A binder for this site on a bacterial MarR family transcriptional regulator had to reconcile two kinds of chemistry. An exposed amino-terminal strand offered backbone hydrogen bonds, while the neighbouring helices presented hydrophobic side chains interspersed with charged ones. All structures and binding effects described here were inferred by computation, not observed.

Target sequence: MEIDKVSLLILSILQESNATRPGTGMTLREIANEVNLSADRTYALITVSRKVWAMRDMGYVTSKLKTNKADMFYISAKGKEIREVLLSEE

Starting antibody Fv: VH: QVQLVQSGAEVKETGESLNISCKVSGNSDTAYVVSWVRQMPGNGLEWMGRILPFISRTNYRPSFQGHVTISADKSTSTAYLQWRSLKASDTAMYYCARASFYIDGSGSAYGLVDIWGQGTMVTVSS VL: EIVMTQSPLTLPVTPGAPASISCRSSQSVLYGGDPEALDWYLQKPGQSPQLLIYLASKRYSGVPDRFSGSGSGTDFTLKISRVEAEDVGVYYCMQNKRLDDFGQGTRLEIK

Residues were numbered sequentially along each chain. Initially, the heavy chain gripped the target's strand from Met1 to Ile3 and reached both adjoining helices, while light-chain Tyr31 rested on target Val85. Each design was compared with the best so far, termed the parent.

## Design 1

With heavy-chain phenylalanine 54 to tryptophan, phenylalanine 101 to tryptophan and tyrosine 102 to methionine, the modelled interface deteriorated sharply. No reliable binding arrangement emerged. Phe54 had lain against target Lys5, Leu9, Ala39 and Asp40, Phe101 against Ile3 and Leu86, and Tyr102 had hydrogen-bonded to Glu2. Larger rings may have crowded these sites, but no mutation could be blamed individually.

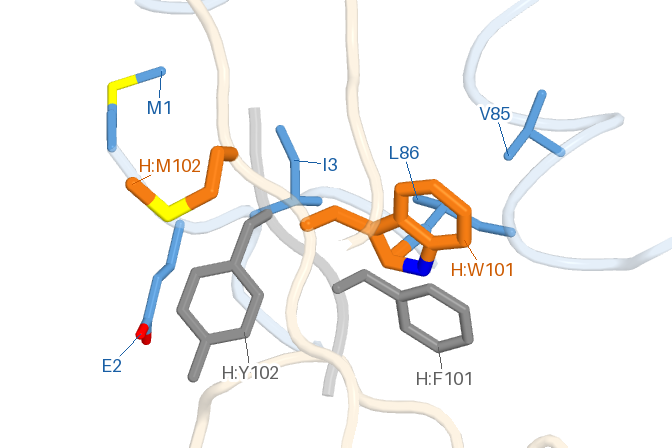
Heavy-chain phenylalanine 101 to tryptophan and tyrosine 102 to methionine near target Met1, Glu2, Ile3 and Leu86, with old side chains gray, new ones orange and target residues blue. Only one of the repeated predictions is pictured each time, with dashes for its possible hydrogen bonds; the discussion ignores those that don't recur across predictions.

## Design 2

Heavy-chain phenylalanine 54 to histidine, with light-chain arginine 98 to lysine, was expected to reduce affinity. The model could not place this antibody confidently. Histidine brought polarity to a partly hydrophobic contact, and lysine altered a salt bridge to target Glu90; either might have mattered.

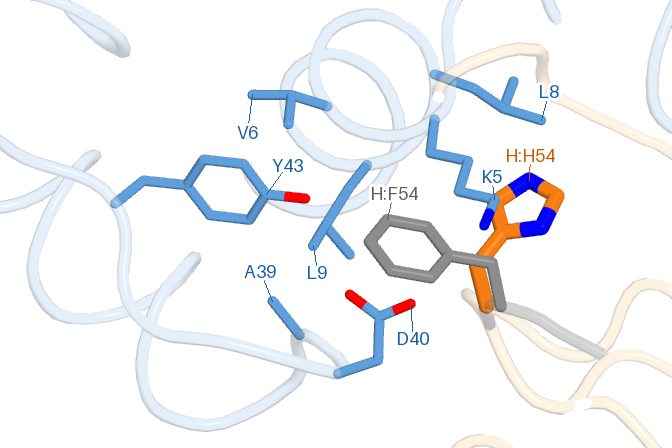
Heavy-chain phenylalanine 54 to histidine near target Lys5, Leu9, Ala39 and Asp40.

## Design 3

Heavy-chain serine 106 to arginine left predicted affinity essentially unchanged, and was not retained. The serine had made no lasting contact, and the arginine only grazed target Lys78.

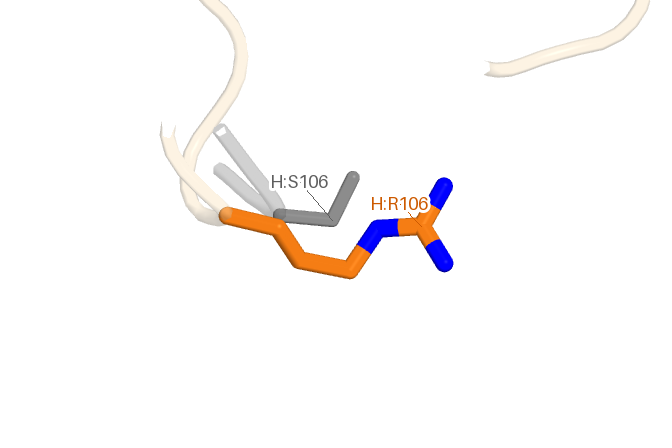
Heavy-chain serine 106 to arginine, with no target residue near enough to be drawn.

## Design 4

Combining heavy-chain phenylalanine 54 to tyrosine and alanine 109 to tyrosine made binding less likely, by the model. The complex was again poorly defined. Ala109 had sat against target Ile82 and Val85, where a large ring might not have fitted, although the added hydroxyl at position 54 could also have been responsible.

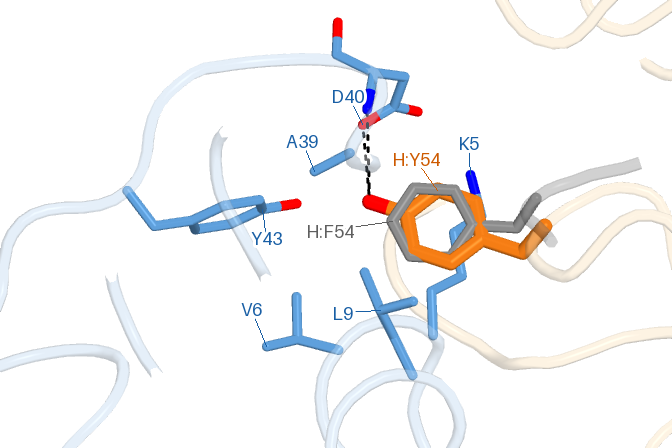
Heavy-chain phenylalanine 54 to tyrosine near target Lys5, Leu9, Ala39 and Asp40.

## Design 5

After heavy-chain tyrosine 102 to histidine and alanine 109 to proline, the modelled interface improved, and this design became the parent. His102 still touched target Glu2, without the tyrosine's hydrogen bond or its contact with Met1. Pro109 kept Ile82 and Val85 and added Leu86, while heavy-chain Phe101 and Ile103 gained target Leu8 and Met1, respectively. Fuller hydrophobic packing plausibly explained the gain, though the mutations were not separated.

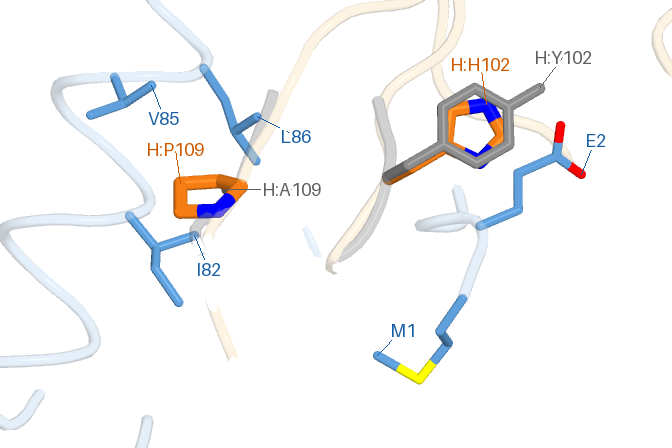
Heavy-chain alanine 109 to proline and tyrosine 102 to histidine near target Met1, Glu2, Ile82, Val85 and Leu86.

## Design 6

Heavy-chain phenylalanine 54 to leucine was expected to enhance affinity and was carried forward. In the parent, the ring only brushed target Lys5, whereas leucine nestled against Lys5, Leu8 and Leu9. Heavy-chain Leu52 also reached Leu8, although Phe101 lost it and Pro109 lost Leu86. A branched aliphatic side chain apparently fitted this leucine-rich helix better than a flat ring.

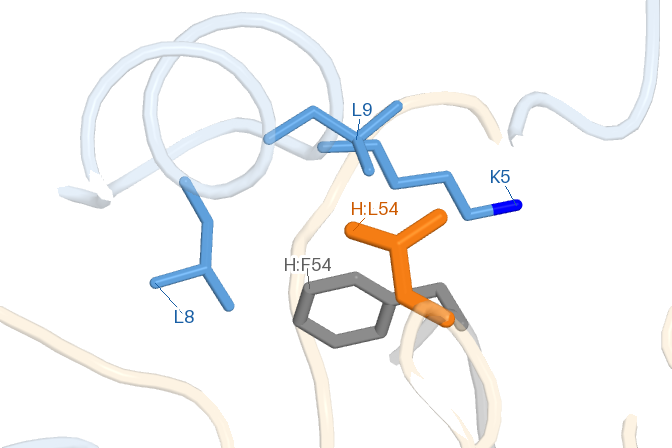
Heavy-chain phenylalanine 54 to leucine beside target Lys5, Leu8 and Leu9.

## Design 7

The design with heavy-chain leucine 54 to phenylalanine and isoleucine 103 to valine was expected to be a weaker binder. The ring exchanged target Leu8 and Leu9 for Ala39 and Asp40. Valine kept the backbone hydrogen bond to Met1 and the contact with Ile3, but no longer packed against Met1, Tyr60 or Ile82. Both losses of hydrophobic contact may have contributed.

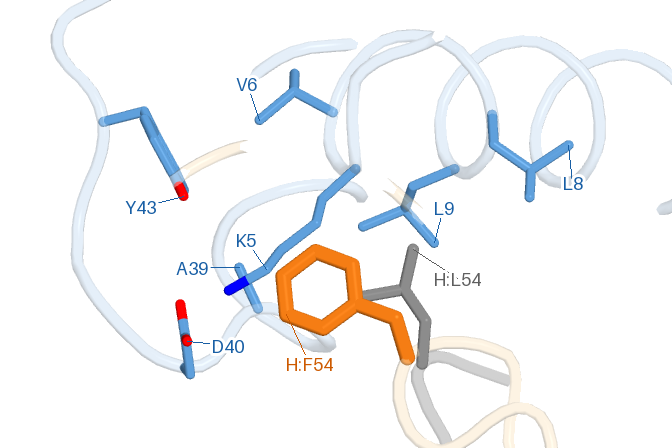
Heavy-chain leucine 54 to phenylalanine near target Lys5, Leu8, Leu9, Ala39 and Asp40.

## Design 8

With heavy-chain threonine 30 to alanine, the modelled interface held steady, and the parent was kept. Alanine still touched target Glu2 without the threonine's hydrogen bond, suggesting that this bond contributed little.

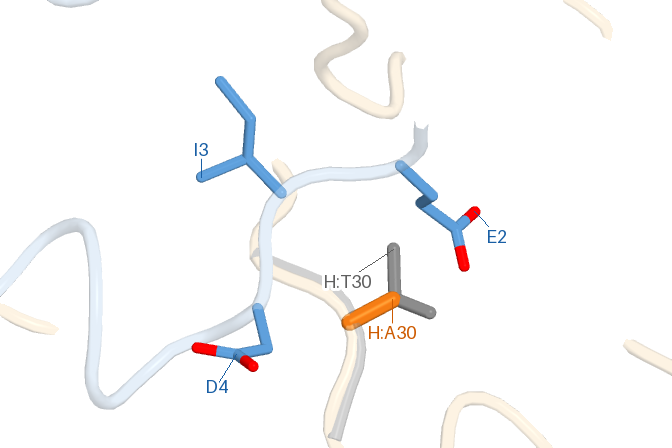
Heavy-chain threonine 30 to alanine beside target Glu2, Ile3 and Asp4.

## Design 9

Light-chain alanine 37 to tyrosine and arginine 98 to lysine produced a new parent that was more likely to bind, by the model. Tyr37 reached target Val85, which alanine had not, while Lys98 gave up the arginine's contact with Glu90. Light-chain Tyr31 gained packing against target Glu81, and heavy-chain Phe101 and Pro109 recovered Leu8 and Leu86, though Leu54 lost Leu8. Better coverage of the carboxy-terminal helix probably outweighed the losses, but neither mutation was tested alone.

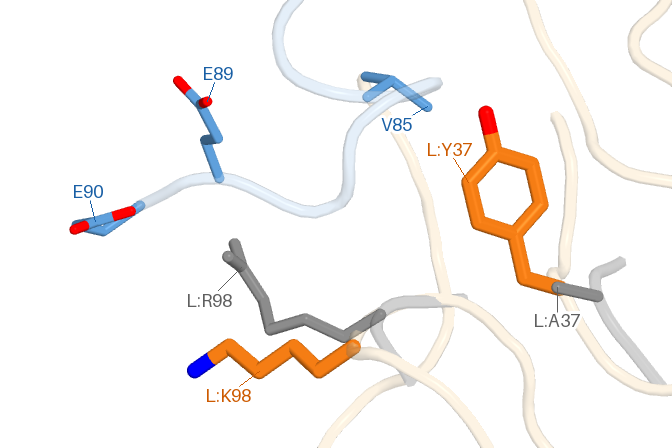
Light-chain arginine 98 to lysine and alanine 37 to tyrosine near target Val85, Glu89 and Glu90.

## Design 10

Heavy-chain phenylalanine 101 to methionine was expected to reduce affinity. Methionine preserved the backbone hydrogen bond to target Ile3 and the packing against Ile3, Leu8 and Leu86, so these contacts did not explain the decline. A rigid ring may have filled the space better than a flexible chain.

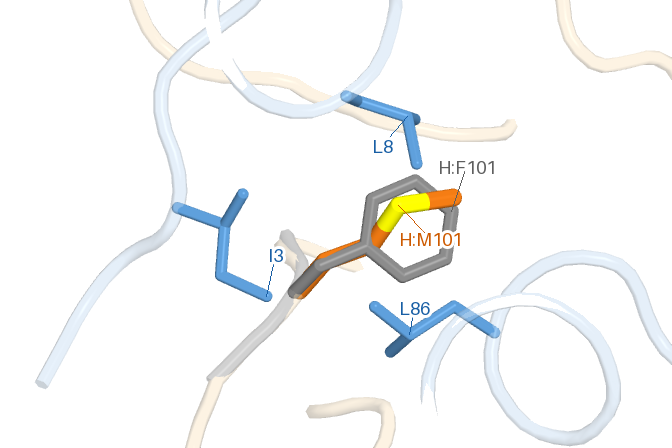
Heavy-chain phenylalanine 101 to methionine among target Ile3, Leu8 and Leu86.

## Design 11

Heavy-chain asparagine 27 to tryptophan, alanine 31 to arginine and histidine 102 to phenylalanine made binding far less likely, by the model. No dependable complex was obtained. Asn27 had only skimmed target Lys5 and His102 had touched Glu2, but Ala31 had sat against Asp4 and Leu8 while bonding to the Ile3 backbone. Arginine there could have disrupted the strand pairing, although its effect was not isolated.

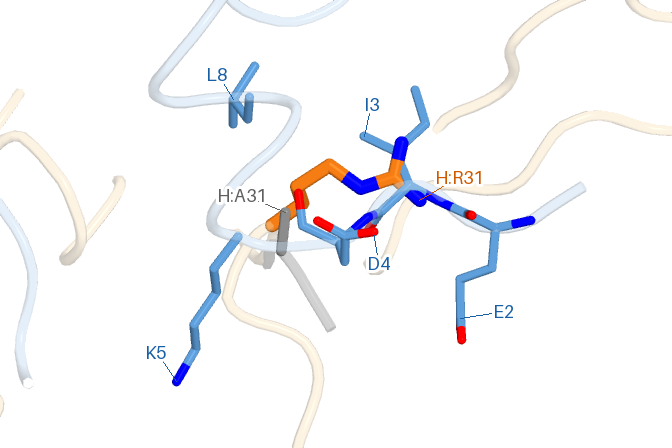
Heavy-chain alanine 31 to arginine, laid onto the parent's pose, near target Glu2, Ile3, Asp4, Lys5 and Leu8.

## Design 12

Heavy-chain threonine 30 to alanine, isoleucine 55 to leucine and arginine 57 to isoleucine gave what was expected to be a stronger binder, which became the parent. Leu55 settled against target Ser12 and Leu87, where isoleucine had made only glancing contacts, and Leu54 regained Leu8. Ile57 merely brushed Leu87, removing both a salt bridge to Glu89 and a likely repulsion from Arg83. Since alanine at position 30 had been neutral earlier, the benefit probably came from position 55, 57 or both.

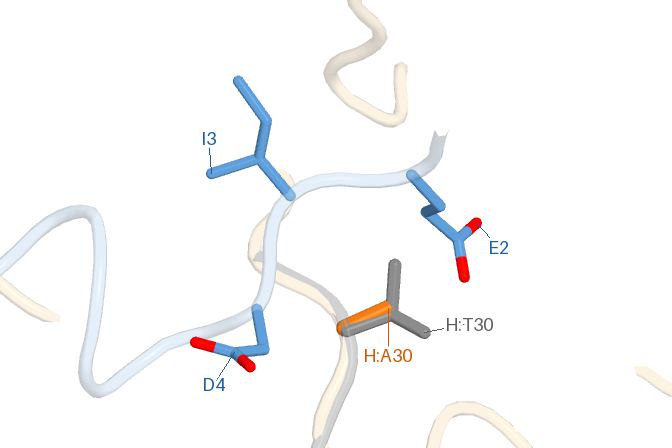
Heavy-chain threonine 30 to alanine near target Glu2, Ile3 and Asp4.

## Design 13

With heavy-chain leucine 54 to phenylalanine, leucine 55 to phenylalanine and histidine 102 to tyrosine, the modelled interface deteriorated. Phe54 again left target Leu8 and Leu9, which Phe55 took up, and Tyr102 added Met1. However, heavy-chain Ala30 lost target Glu2, and Ala31 lost both Leu8 and its backbone bond to Ile3. The combined bulk may have levered this loop off the strand.

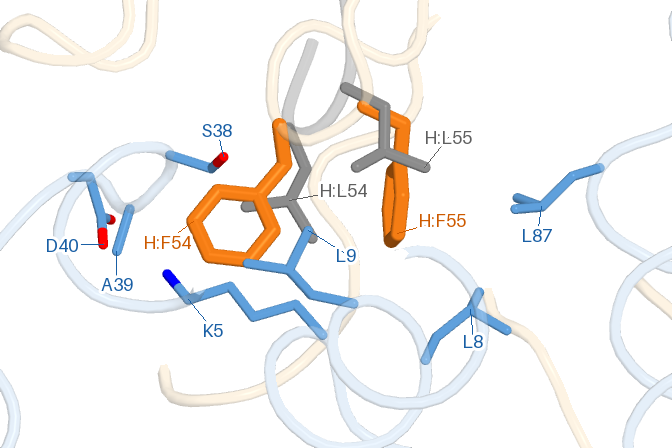
Heavy-chain leucines 54 and 55 to phenylalanine near target Lys5, Leu8, Leu9, Asp40 and Leu87.

## Design 14

Heavy-chain aspartate 29 to serine made no appreciable difference to predicted affinity and was not kept. The hydrogen bond to target Lys5 joined the backbones, and it survived the change of side chain.

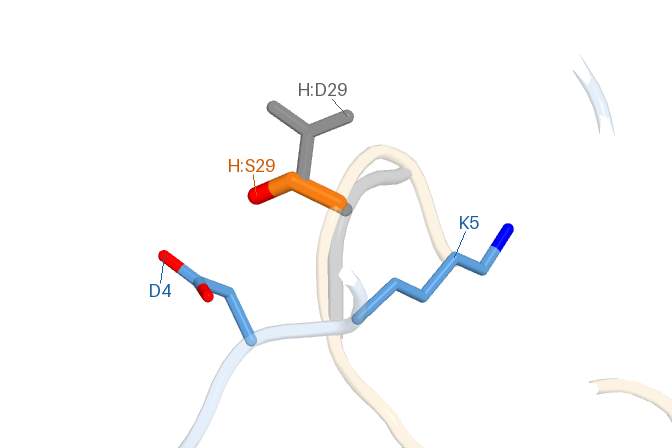
Heavy-chain aspartate 29 to serine beside target Asp4 and Lys5.

## Design 15

Heavy-chain leucine 55 to valine, with light-chain tyrosine 31 to arginine, was expected to reduce affinity. The shorter valine lost target Leu87 and only skimmed Leu9 and Ser12, while heavy-chain Leu52, Leu54 and Phe101 all lost Leu8. Arg31 kept Val85 but, despite its complementary charge, lost the tyrosine's hydrogen bond and packing with Glu81. Either mutation could have caused the decline.

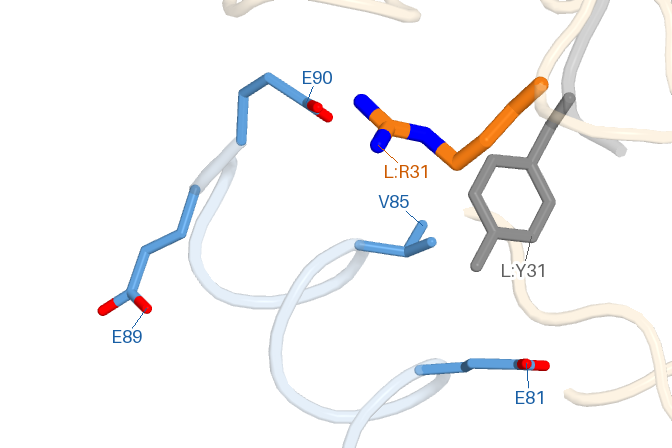
Light-chain tyrosine 31 to arginine near target Glu81, Val85, Glu89 and Glu90.

## What the predictions favored

Design 12 was the best overall, carrying heavy-chain Ala30, Leu54, Leu55, Ile57, His102 and Pro109 with light-chain Tyr37 and Lys98. It was expected to be a much stronger binder than the starting antibody, although its interface was modelled with only moderate confidence.

Final sequence: VH: QVQLVQSGAEVKETGESLNISCKVSGNSDAAYVVSWVRQMPGNGLEWMGRILPLLSITNYRPSFQGHVTISADKSTSTAYLQWRSLKASDTAMYYCARASFHIDGSGSPYGLVDIWGQGTMVTVSS VL: EIVMTQSPLTLPVTPGAPASISCRSSQSVLYGGDPEYLDWYLQKPGQSPQLLIYLASKRYSGVPDRFSGSGSGTDFTLKISRVEAEDVGVYYCMQNKKLDDFGQGTRLEIK

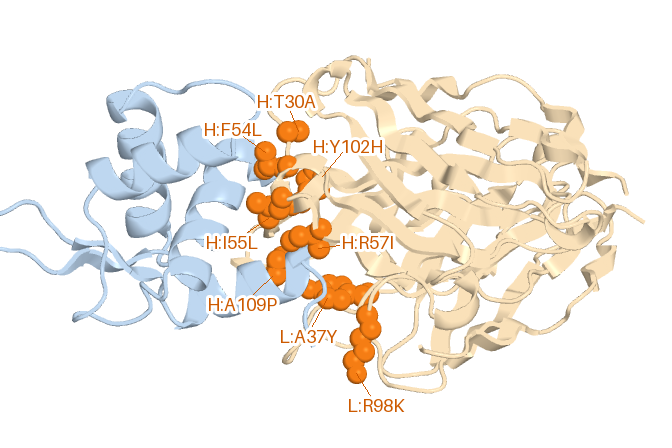
The final complex, with the target pale blue, the binder pale orange and side chains differing from the start as orange spheres.

The predictions favored backbone pairing with target Met1, Ile3 and Lys5, through heavy-chain positions 29, 31, 101 and 103, surrounded by closely fitted hydrophobic side chains. The preferred heavy chain had a small residue at 31, leucines at 54 and 55 for the target's Leu8, Leu9 and Leu87, phenylalanine at 101, isoleucine at 103 and compact proline at 109 against Ile82, Val85 and Leu86. Light-chain tyrosines 31 and 37 covered target Val85. Evidence was firmest for heavy-chain Leu54 and Phe101, whose mutations were tested alone.

Salt bridges at the edge and side-chain hydrogen bonds to target Glu2 appeared dispensable. The predictions argued against aromatic rings at heavy-chain 54 and methionine at 101 and, less certainly, against added bulk at 31 or 109, valine at 55 or 103, and arginine at light-chain 31.